Mutating an antibody Fv against a fungal xyloglucanase

The target is xyloglucan-specific endo-beta-1,4-glucanase 1, from Pezizomycotina: MLAETLNVKSYANANLKFTPKKLSALTSIPTTLKYTYANTAGMVANVAYDLFTASTSGSNTPEYEIMVWVGAYGGAGPISSTGNTIATPTIDGISWKLYKGPNGQMTVFSFVASNAPVTSWSGDLNNFVKYLTSSQGLPSGQYLNTVQTGTEPFVNNAGVTAKFTVTDYSVAVN

The starting antibody Fv, numbered sequentially along each chain, is: VH: QVQLVQSGAEVKKPGASVKVSCKAFGYTFTDYVMHWVRQAPGQGLEWVGWINPDSGDTNYAQKFQGRVTMTRDTSISTAYMELSRLRSDDTAVYYCAREEGPLERLTIWGQGTMVTVSS VL: DIQMTQSPSSVSASVGDRVTIACRASESIDNFLNWYQQRPGKAPQLLIYAASTLQSGVPSRFSGSGSGTDFTLTINSLQPEDFATYYCQQSLGYPWTFGGGTKLEIK

Predicted starting complex, target first:
Amino acid sequence: MLAETLNVKSYANANLKFTPKKLSALTSIPTTLKYTYANTAGMVANVAYDLFTASTSGSNTPEYEIMVWVGAYGGAGPISSTGNTIATPTIDGISWKLYKGPNGQMTVFSFVASNAPVTSWSGDLNNFVKYLTSSQGLPSGQYLNTVQTGTEPFVNNAGVTAKFTVTDYSVAVN
Amino acid sequence: QVQLVQSGAEVKKPGASVKVSCKAFGYTFTDYVMHWVRQAPGQGLEWVGWINPDSGDTNYAQKFQGRVTMTRDTSISTAYMELSRLRSDDTAVYYCAREEGPLERLTIWGQGTMVTVSS
Amino acid sequence: DIQMTQSPSSVSASVGDRVTIACRASESIDNFLNWYQQRPGKAPQLLIYAASTLQSGVPSRFSGSGSGTDFTLTINSLQPEDFATYYCQQSLGYPWTFGGGTKLEIK
């Protein structure tokens, strides 16, 4: 079980243990995430999945990052969120704003749910991967090496502890 | 030695089609997206589209949508670009170029194929 | 579409000169900006990617700077082999687009 209760001052991510897999060989990445986030006034934070890929299986040097933001608090936005979105696809029944930005030597694709925060969500993260390989030039020969899920506070609220509580969580790489 | 070698020059009449080939050497063909870029005489560079050789997925500039078809044969590491219903303003050198990522750029270019469309 | 405007369209300079070429994007492209050199009768060659990263094998007299909408290619101590046309190109979004080119003529 990967579900846990988190204190935002010490945010955590759930790092899925799985054998790295070529993007072209993925069949599905089914996931469920249900959470609550208390005391968020004055906080800037996300609730997101992070997928990291590289041209080498198991590499510690990521080349691409794919973020799927189901929660955004206090006006939080991804890398290049001050620029234009590059697309607005519908994936798993939700409209997403897609951003593309650099992070050092890495290219980051960030999907932000247009109706964030979405506090109860089920989907297939491979639908995001397939959109990127078919439409946005992500090489399908990349390996998915890391899947992480959690919250990232960017600005903490002073003197008040925000509480991130996960009530249901699953993710698998098939 | 990494290189891309393209088919020879073509002379076509308006309304015809042309198919340009681009053969890859010295690397795993299916690991890299292949782009096509053209250059009319005395003019700048214009992006036509790309093909992912692994999946066969394509993305075309809107002005070529409906007239361009990009394909590949992975058994011979060769990409193809076919442009139909040719017009005189399709006269250009057509380049294939291999993308390298992340931070996408075109690192390896073919020598170019001159396509001349004249009545 | 993201339009790329390059200036000047041509420049004449002497061996040893410093030359600066400008490129402006119609909207922010972060650092998704590449520079190519095209010698007469040849395919383009990549010089710089991600606005400022020098491609392997390219002489250190070439440099790039900028982010967002305004970018610059600089050639320090111009050499005879630098006679070519230079293109900027954005890779943020499709269609990928190039600047109109800057022809560098050596006096």
């Amino acid at each position: 079980m990967l579900a846990e209760t988190l204190n935002v001052k010490s945010y955590a991510n759930a790092n899925l243990k799985f054998t790295p897999k070529k993007l072209s060989a993925l069949t599905s990445i089914p996931t469920t995430l249900k959470y609550t986030y208390a005391n968020t006034a004055g906080m800037v934070a996300n609730v997101a999945y992070d997928l990291f890929t590289a041209s080498t299986s198991g590499s510690n040097t990521p080349e691409y990052e794919i973020m799927v933001w189901v929660g955004a608090y206090g006006g939080a936005g991804p890398i290049s969120s001050t620029g234009n979105t590059i697309a607005t696809p519908t994936i798993d029944g939700i409209s997403w704003k897609l951003y593309k930005g650099p992070n050092g030597q890495m290219t980051v694709f960030s999907f932000v749910a247009s109706n964030a925060p979405v506090t109860s969500w089920s989907g297939d993260l491979n639908n995001f991967v397939k959109y990127l390989t078919s439409s946005q030039g992500l090489p399908s020969g990349q390996y998915l090496n890391t899947v992480q899920t959690g919250t990232e506070p960017f600005v903490n609220n002073a003197g008040v502890t925000a509480k991130f509580t996960v009530t249901d969580y699953s993710v698998a790489v098939n | 030695q990494v290189q891309l070698v393209q088919s020879g020059a073509e002379v076509k009449k308006p309304g015809a089609s042309v198919k340009v080939s681009c053969k890859a050497f010295g690397y795993t063909f299916t690991d890299y997206v292949m782009h096509w870029v053209r250059q009319a005489p005395g003019q700048g560079l214009e992006w036509v589209g790309w093909i992912n050789p692994d999946s066969g997925d394509t993305n075309y500039a809107q002005k070529f949508q409906g007239r361009v078809t990009m394909t590949r044969d992975t058994s011979i590491s060769t990409a193809y670009m076919e442009l139909s219903r040719l017009r005189s303003d399709d006269t250009a050198v057509y380049y294939c170029a291999r993308e390298e990522g992340p931070l996408e750029r075109l690192t390896i270019w073919g020598q170019g194929t001159m396509v001349t469309v004249s009545s | 579409d993201i339009q790329m405007t390059q200036s000047p369209s041509s420049v004449s300079a002497s061996v040893g000169d410093r030359v600066t070429i400008a490129c402006r994007a119609s909207e922010s492209i972060d650092n998704f900006l590449n520079w190519y050199q095209q010698r007469p009768g040849k395919a383009p060659q990549l010089l710089i990617y991600a606005a400022s990263t020098l491609q392997s094998g390219v002489p250190s007299r070439f440099s790039g700077s900028g982010s967002g909408t305004d970018f610059t290619l600089t050639i320090n101590s111009l050499q005879p082999e630098d006679f070519a046309t230079y293109y900027c190109q954005q890779s943020l979004g499709y269609p990928w687009t190039f600047g109109g080119g800057t022809k560098l003529e050596i006096k």

Every structure and binding outcome here comes from prediction, and none has been measured.

Trial 1: What happens with heavy Val33 to Ile in CDR-H1, plus heavy Leu103 to Gln and Glu104 to Asp in CDR-H3?

Prediction: The variant ranks higher and becomes the parent sequence. The larger Ile33 rests against target Gly137, which valine only grazes. Gln103 keeps leucine's packing on target Gln105, trading a backbone hydrogen bond to target Thr107 for a bond to the Gln105 backbone. Asp104 preserves the salt bridge with target Lys100. Elsewhere, heavy Asp31 gains a salt bridge with target Lys22, plus packing and a backbone hydrogen bond with target Gly141. No single mutation can take the credit.

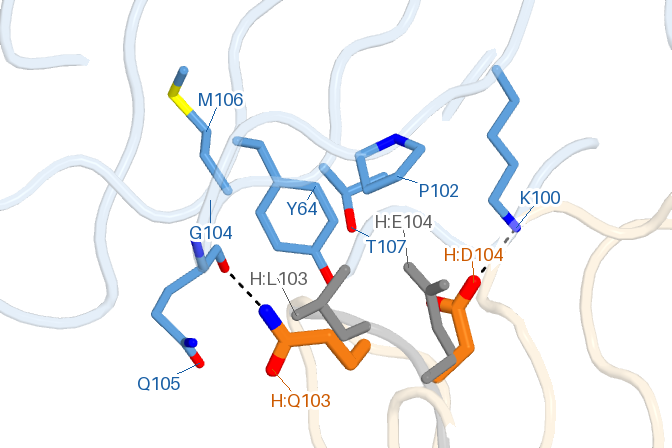
Heavy Leu103 to Gln and Glu104 to Asp, with old side chains gray, new ones orange, and target residues including Lys100, Gln105 and Thr107 blue. Dashes in these pictures mark polar contacts in a single prediction; a bond that most other predictions lack is treated as absent in the text.

Trial 2: How do heavy Ile33 to Trp, Asp57 to Thr and Gln103 to His fare, one in each heavy CDR?

Prediction: They underperform badly in silico and are dropped. In the parent sequence, these positions touch target Gly137, Ser134 and Gln105, respectively. The variant cannot be placed reliably, so its contacts are unknown. Tryptophan may be too bulky beside target Gly137, but the other mutations could also be responsible.

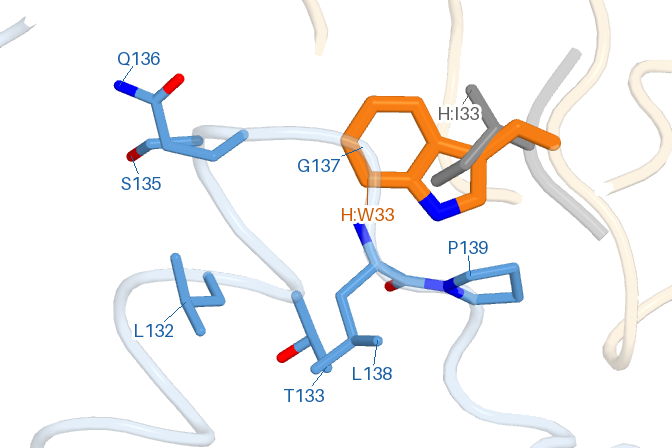
Heavy Ile33 to Trp, shown with target Gln136, Gly137, Leu138 and Pro139.

Trial 3: What does heavy Ser55 to Asn do in CDR-H2?

Prediction: It is expected to hurt, so serine stays. Neither residue makes a lasting contact with the target. Light Tyr94 loses its hydrogen bond to the backbone of target Gln136, but the contacts do not explain how the change reaches the other chain.

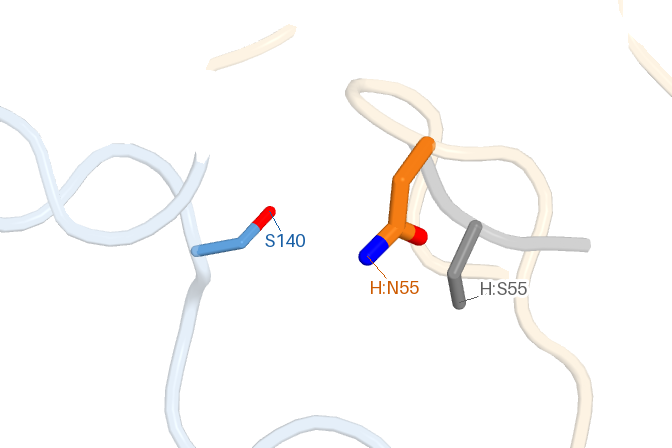
Heavy Ser55 to Asn, shown with target Ser140.

Trial 4: What about heavy Asn52 to His and Asp54 to Lys in CDR-H2, with light Phe32 to Glu in CDR-L1?

Prediction: The set is predicted to be severely damaging and is discarded. In the parent sequence, Asn52 and Asp54 hydrogen-bond to target Ser140, Asn52 also bonds to the target Thr133 backbone, and Phe32 covers target Lys100, Gly101, Pro102 and Thr107. The variant yields no dependable complex. Reversing a charge and replacing an aromatic ring with an acid could plausibly disturb both patches.

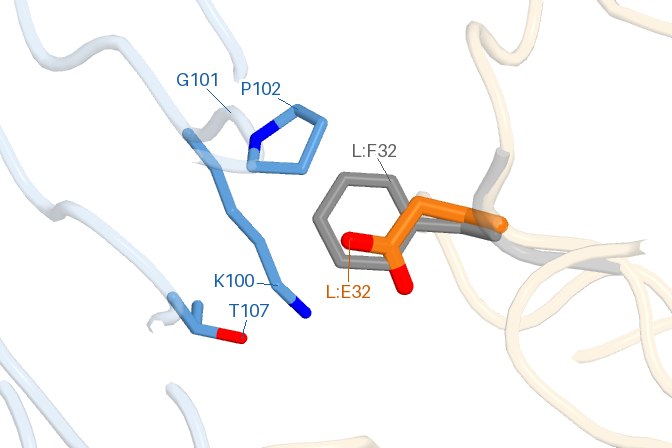
Light Phe32 to Glu, overlaid on the parent sequence's pose, with target Lys100, Gly101, Pro102 and Thr107.

Trial 5: What follows from heavy Asn52 to Ser, heavy Gln103 to Leu and, in CDR-L3, light Tyr94 to Asp?

Prediction: The variant ranks far lower, and the parent sequence stands. The shorter Ser52 loses asparagine's hydrogen bonds and only brushes target Ser140. Asp94 gives up tyrosine's packing and hydrogen bond with target Gln136. Leu103 returns to its starting contacts, while heavy Asp31 and Ile33 lose their hold on target Gly141 and Gly137. New hydrogen bonds to target Ser24 and Lys100 apparently cannot compensate.

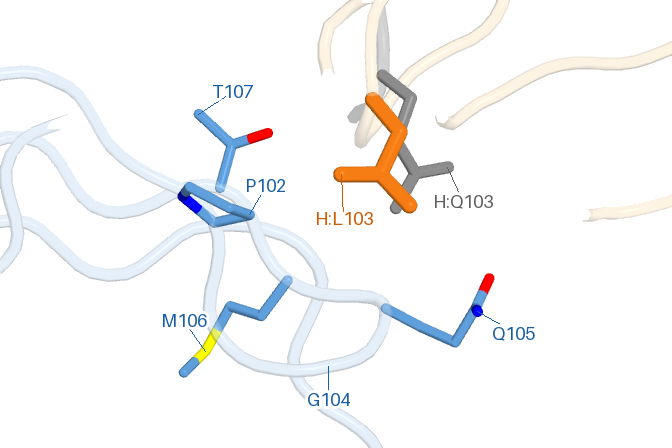
Heavy Gln103 to Leu, shown with target Gln105, Met106 and Thr107.

Trial 6: How does heavy Asn52 to Leu fare alone?

Prediction: It is predicted to bind far worse and is not kept. No trustworthy pose emerges. Leucine is close to asparagine in size, but its side chain cannot hydrogen-bond to target Thr133 or Ser140. The site probably needs an amide's particular reach and polarity, which also fits the histidine and serine variants, although those carry other mutations.

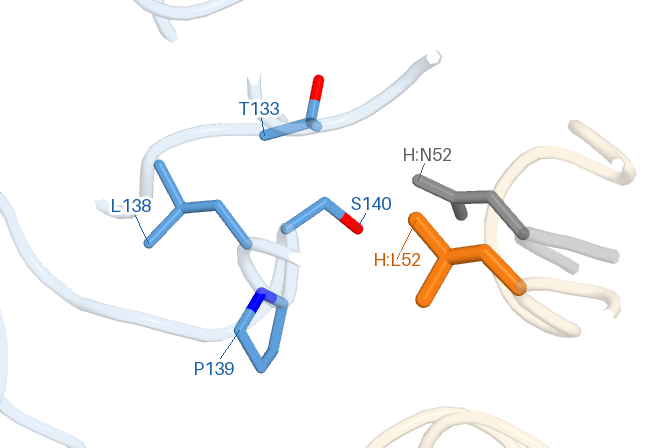
Heavy Asn52 to Leu, shown with target Thr133, Leu138, Pro139 and Ser140.

Trial 7: What is the effect of heavy Glu99 to Gly in CDR-H3?

Prediction: This variant outperforms the parent sequence in silico by a wide margin and replaces it. Glutamate only skims target Gly137, and glycine makes no steady contact. Heavy Ile33, however, now extends its packing to target Leu138 and Pro139. Heavy Pro102 shifts from target Tyr64 to Gln105 and loses its backbone bond to target Thr107, while heavy Asp104 loses its salt bridge with target Lys100. Removing a charge with no target partner, or loosening the loop, may let the neighbors settle more closely.

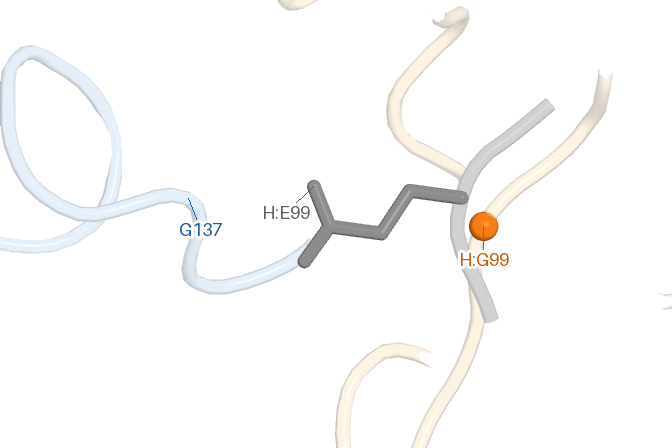
Heavy Glu99 to Gly, shown with target Gly137.

Trial 8: What happens with heavy Asp31 to Glu in CDR-H1, alongside heavy Gln103 to Leu and Asp104 to Pro?

Prediction: The combination is expected to hurt greatly and is left behind. Glu31 keeps the charge yet loses target Lys22 and Gly141, suggesting that length matters. Leu103 still lies against target Gln105 without bonding to it, and Pro104 lacks aspartate's hydrogen bond to target Tyr64. Heavy Ile33 also leaves target Leu138 and Pro139, although heavy Asn59 and Pro102 recover earlier contacts. The blame cannot be divided among the mutations.

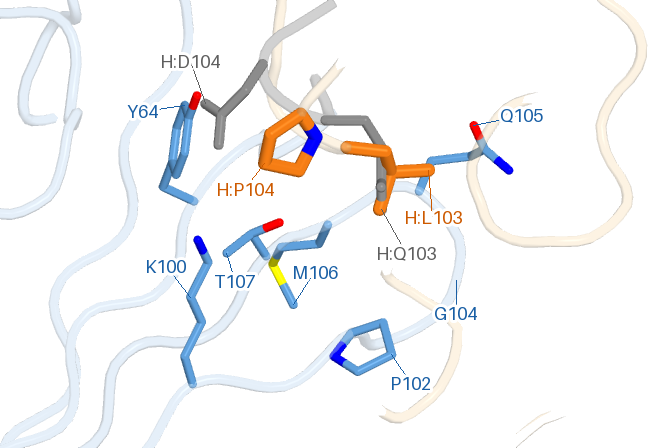
Heavy Gln103 to Leu and Asp104 to Pro, shown with target Tyr64, Lys100, Gln105 and Thr107.

Trial 9: What does light Thr53 to Leu do in CDR-L2?

Prediction: It is predicted to be tolerated, without gain, so threonine stays. Both residues pack against target Gln105, but only threonine hydrogen-bonds to it. Either that bond contributes little or leucine's larger surface makes up for it.

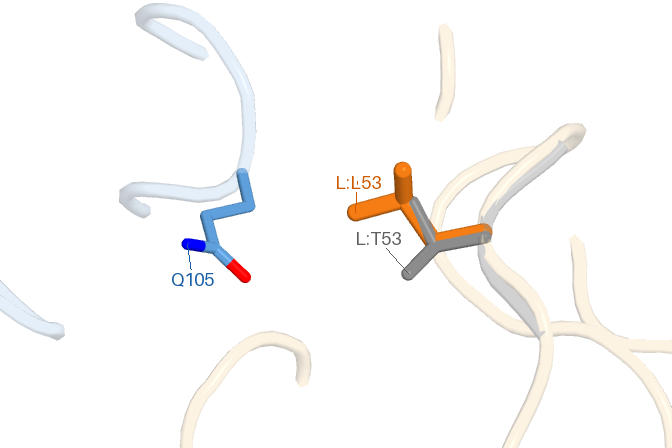
Light Thr53 to Leu, shown with target Gln105.

Trial 10: How does light Ser28 to Asp fare in CDR-L1?

Prediction: It ranks about level with the parent sequence, which is retained. Serine and aspartate alike hardly reach target Ser81 and Thr82, so the added charge probably has little to act on.

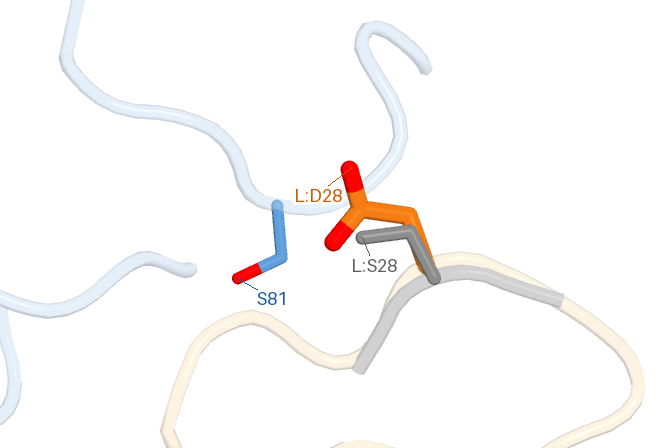
Light Ser28 to Asp, shown with target Ser81.

Trial 11: What about light Ser91 to Gln in CDR-L3?

Prediction: Predicted binding is essentially unchanged, and the mutation is not adopted. This position bonds to target Lys100 through its backbone, which glutamine also supplies. Heavy Ile33 loses target Leu138, heavy Gln103 loses its bond to target Gln105, and heavy Asp104 switches to bonding target Tyr64 through its own backbone. The contacts leave it unclear why these shifts cost so little.

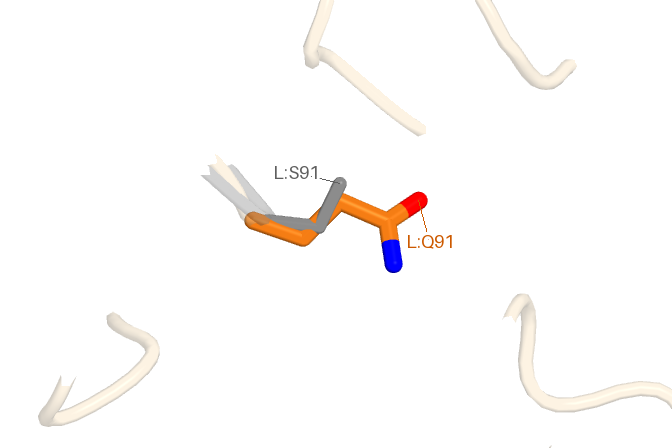
Light Ser91 to Gln, with no target residue near enough to be drawn.

Trial 12: What follows from heavy Asp57 to Pro in CDR-H2?

Prediction: The mutation is neutral in silico, and aspartate remains. Proline sits against target Ser134 as aspartate does, suggesting that this contact needs no charge and that the loop can accept a rigid ring here.

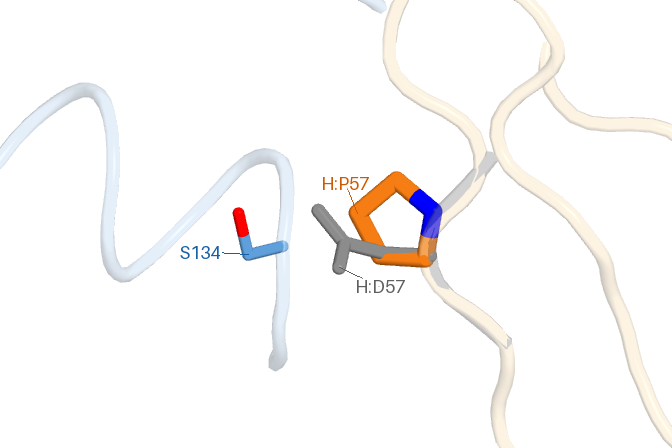
Heavy Asp57 to Pro, shown with target Ser134.

Trial 13: What is the effect of heavy Asp31 to Thr?

Prediction: The variant is predicted to bind worse and is set aside. The salt bridge to target Lys22 disappears, as do the packing and backbone bond with target Gly141, leaving only a glancing touch on target Pro139. Since the earlier glutamate variant also loses these contacts, the site seems to prefer a side chain that is both short and acidic.

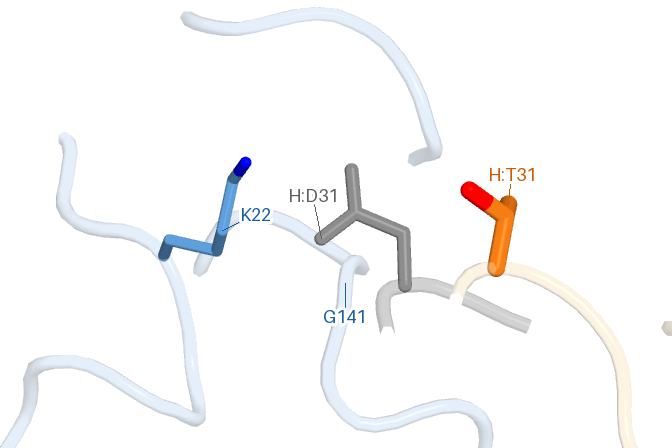
Heavy Asp31 to Thr, shown with target Lys22 and Gly141.

Trial 14: What happens with heavy Gly101 to Tyr in CDR-H3, light Phe32 to Leu and, in the framework, light Tyr49 to Leu?

Prediction: The design ranks much lower, so the parent sequence holds. Tyr101 packs against target Glu63, Tyr64 and Gln105, whereas glycine makes little contact. Leu32, though, loses the whole patch that phenylalanine covers, and position 49 scarcely meets target Gln105 either way. Heavy Ile33 loses target Leu138 and Pro139, and light Asp30 its bond to target Ser81. The missing Phe32 ring is a plausible cause, but is not tested alone.

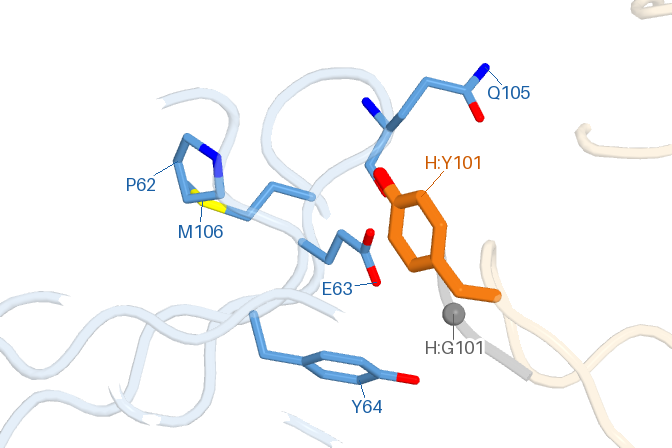
Heavy Gly101 to Tyr, shown with target Glu63, Tyr64 and Gln105.

The best design overall comes from trial 7, carrying heavy Val33 to Ile, Glu99 to Gly, Leu103 to Gln and Glu104 to Asp. It ranks far above the start and has a confidently predicted interface: VH: QVQLVQSGAEVKKPGASVKVSCKAFGYTFTDYIMHWVRQAPGQGLEWVGWINPDSGDTNYAQKFQGRVTMTRDTSISTAYMELSRLRSDDTAVYYCARGEGPQDRLTIWGQGTMVTVSS VL: DIQMTQSPSSVSASVGDRVTIACRASESIDNFLNWYQQRPGKAPQLLIYAASTLQSGVPSRFSGSGSGTDFTLTINSLQPEDFATYYCQQSLGYPWTFGGGTKLEIK

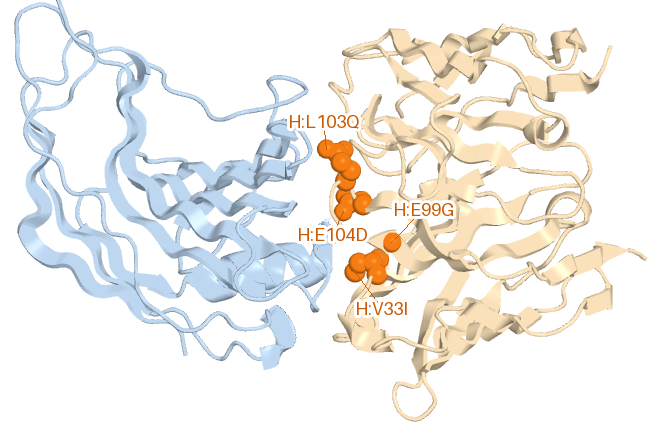
The final complex, with the target pale blue, the binder pale orange and side chains that differ from the start as orange spheres.

On the heavy chain, the predictions most clearly favor asparagine at 52 for bonding to target Thr133 and Ser140, a short acid at 31 facing target Lys22, and glycine over glutamate at 99. Combined mutations give weaker support to heavy Ile33 as a medium-sized hydrophobe on target Gly137 to Pro139, and to polar heavy Gln103 and Asp104 beside target Gln105 and Tyr64. With the same caveat, they favor aromatic rings at light 32, over target Lys100 to Pro102, and light 94, against target Gln136.

Heavy 57 and light 28, 53 and 91 accept the substitutions tried without predicted benefit. The predictions argue against a hydrophobe at heavy 52, threonine at heavy 31, asparagine at heavy 55, and combinations that put a bulky ring at heavy 33, place proline at heavy 104 or strip away the light chain's contacting aromatics.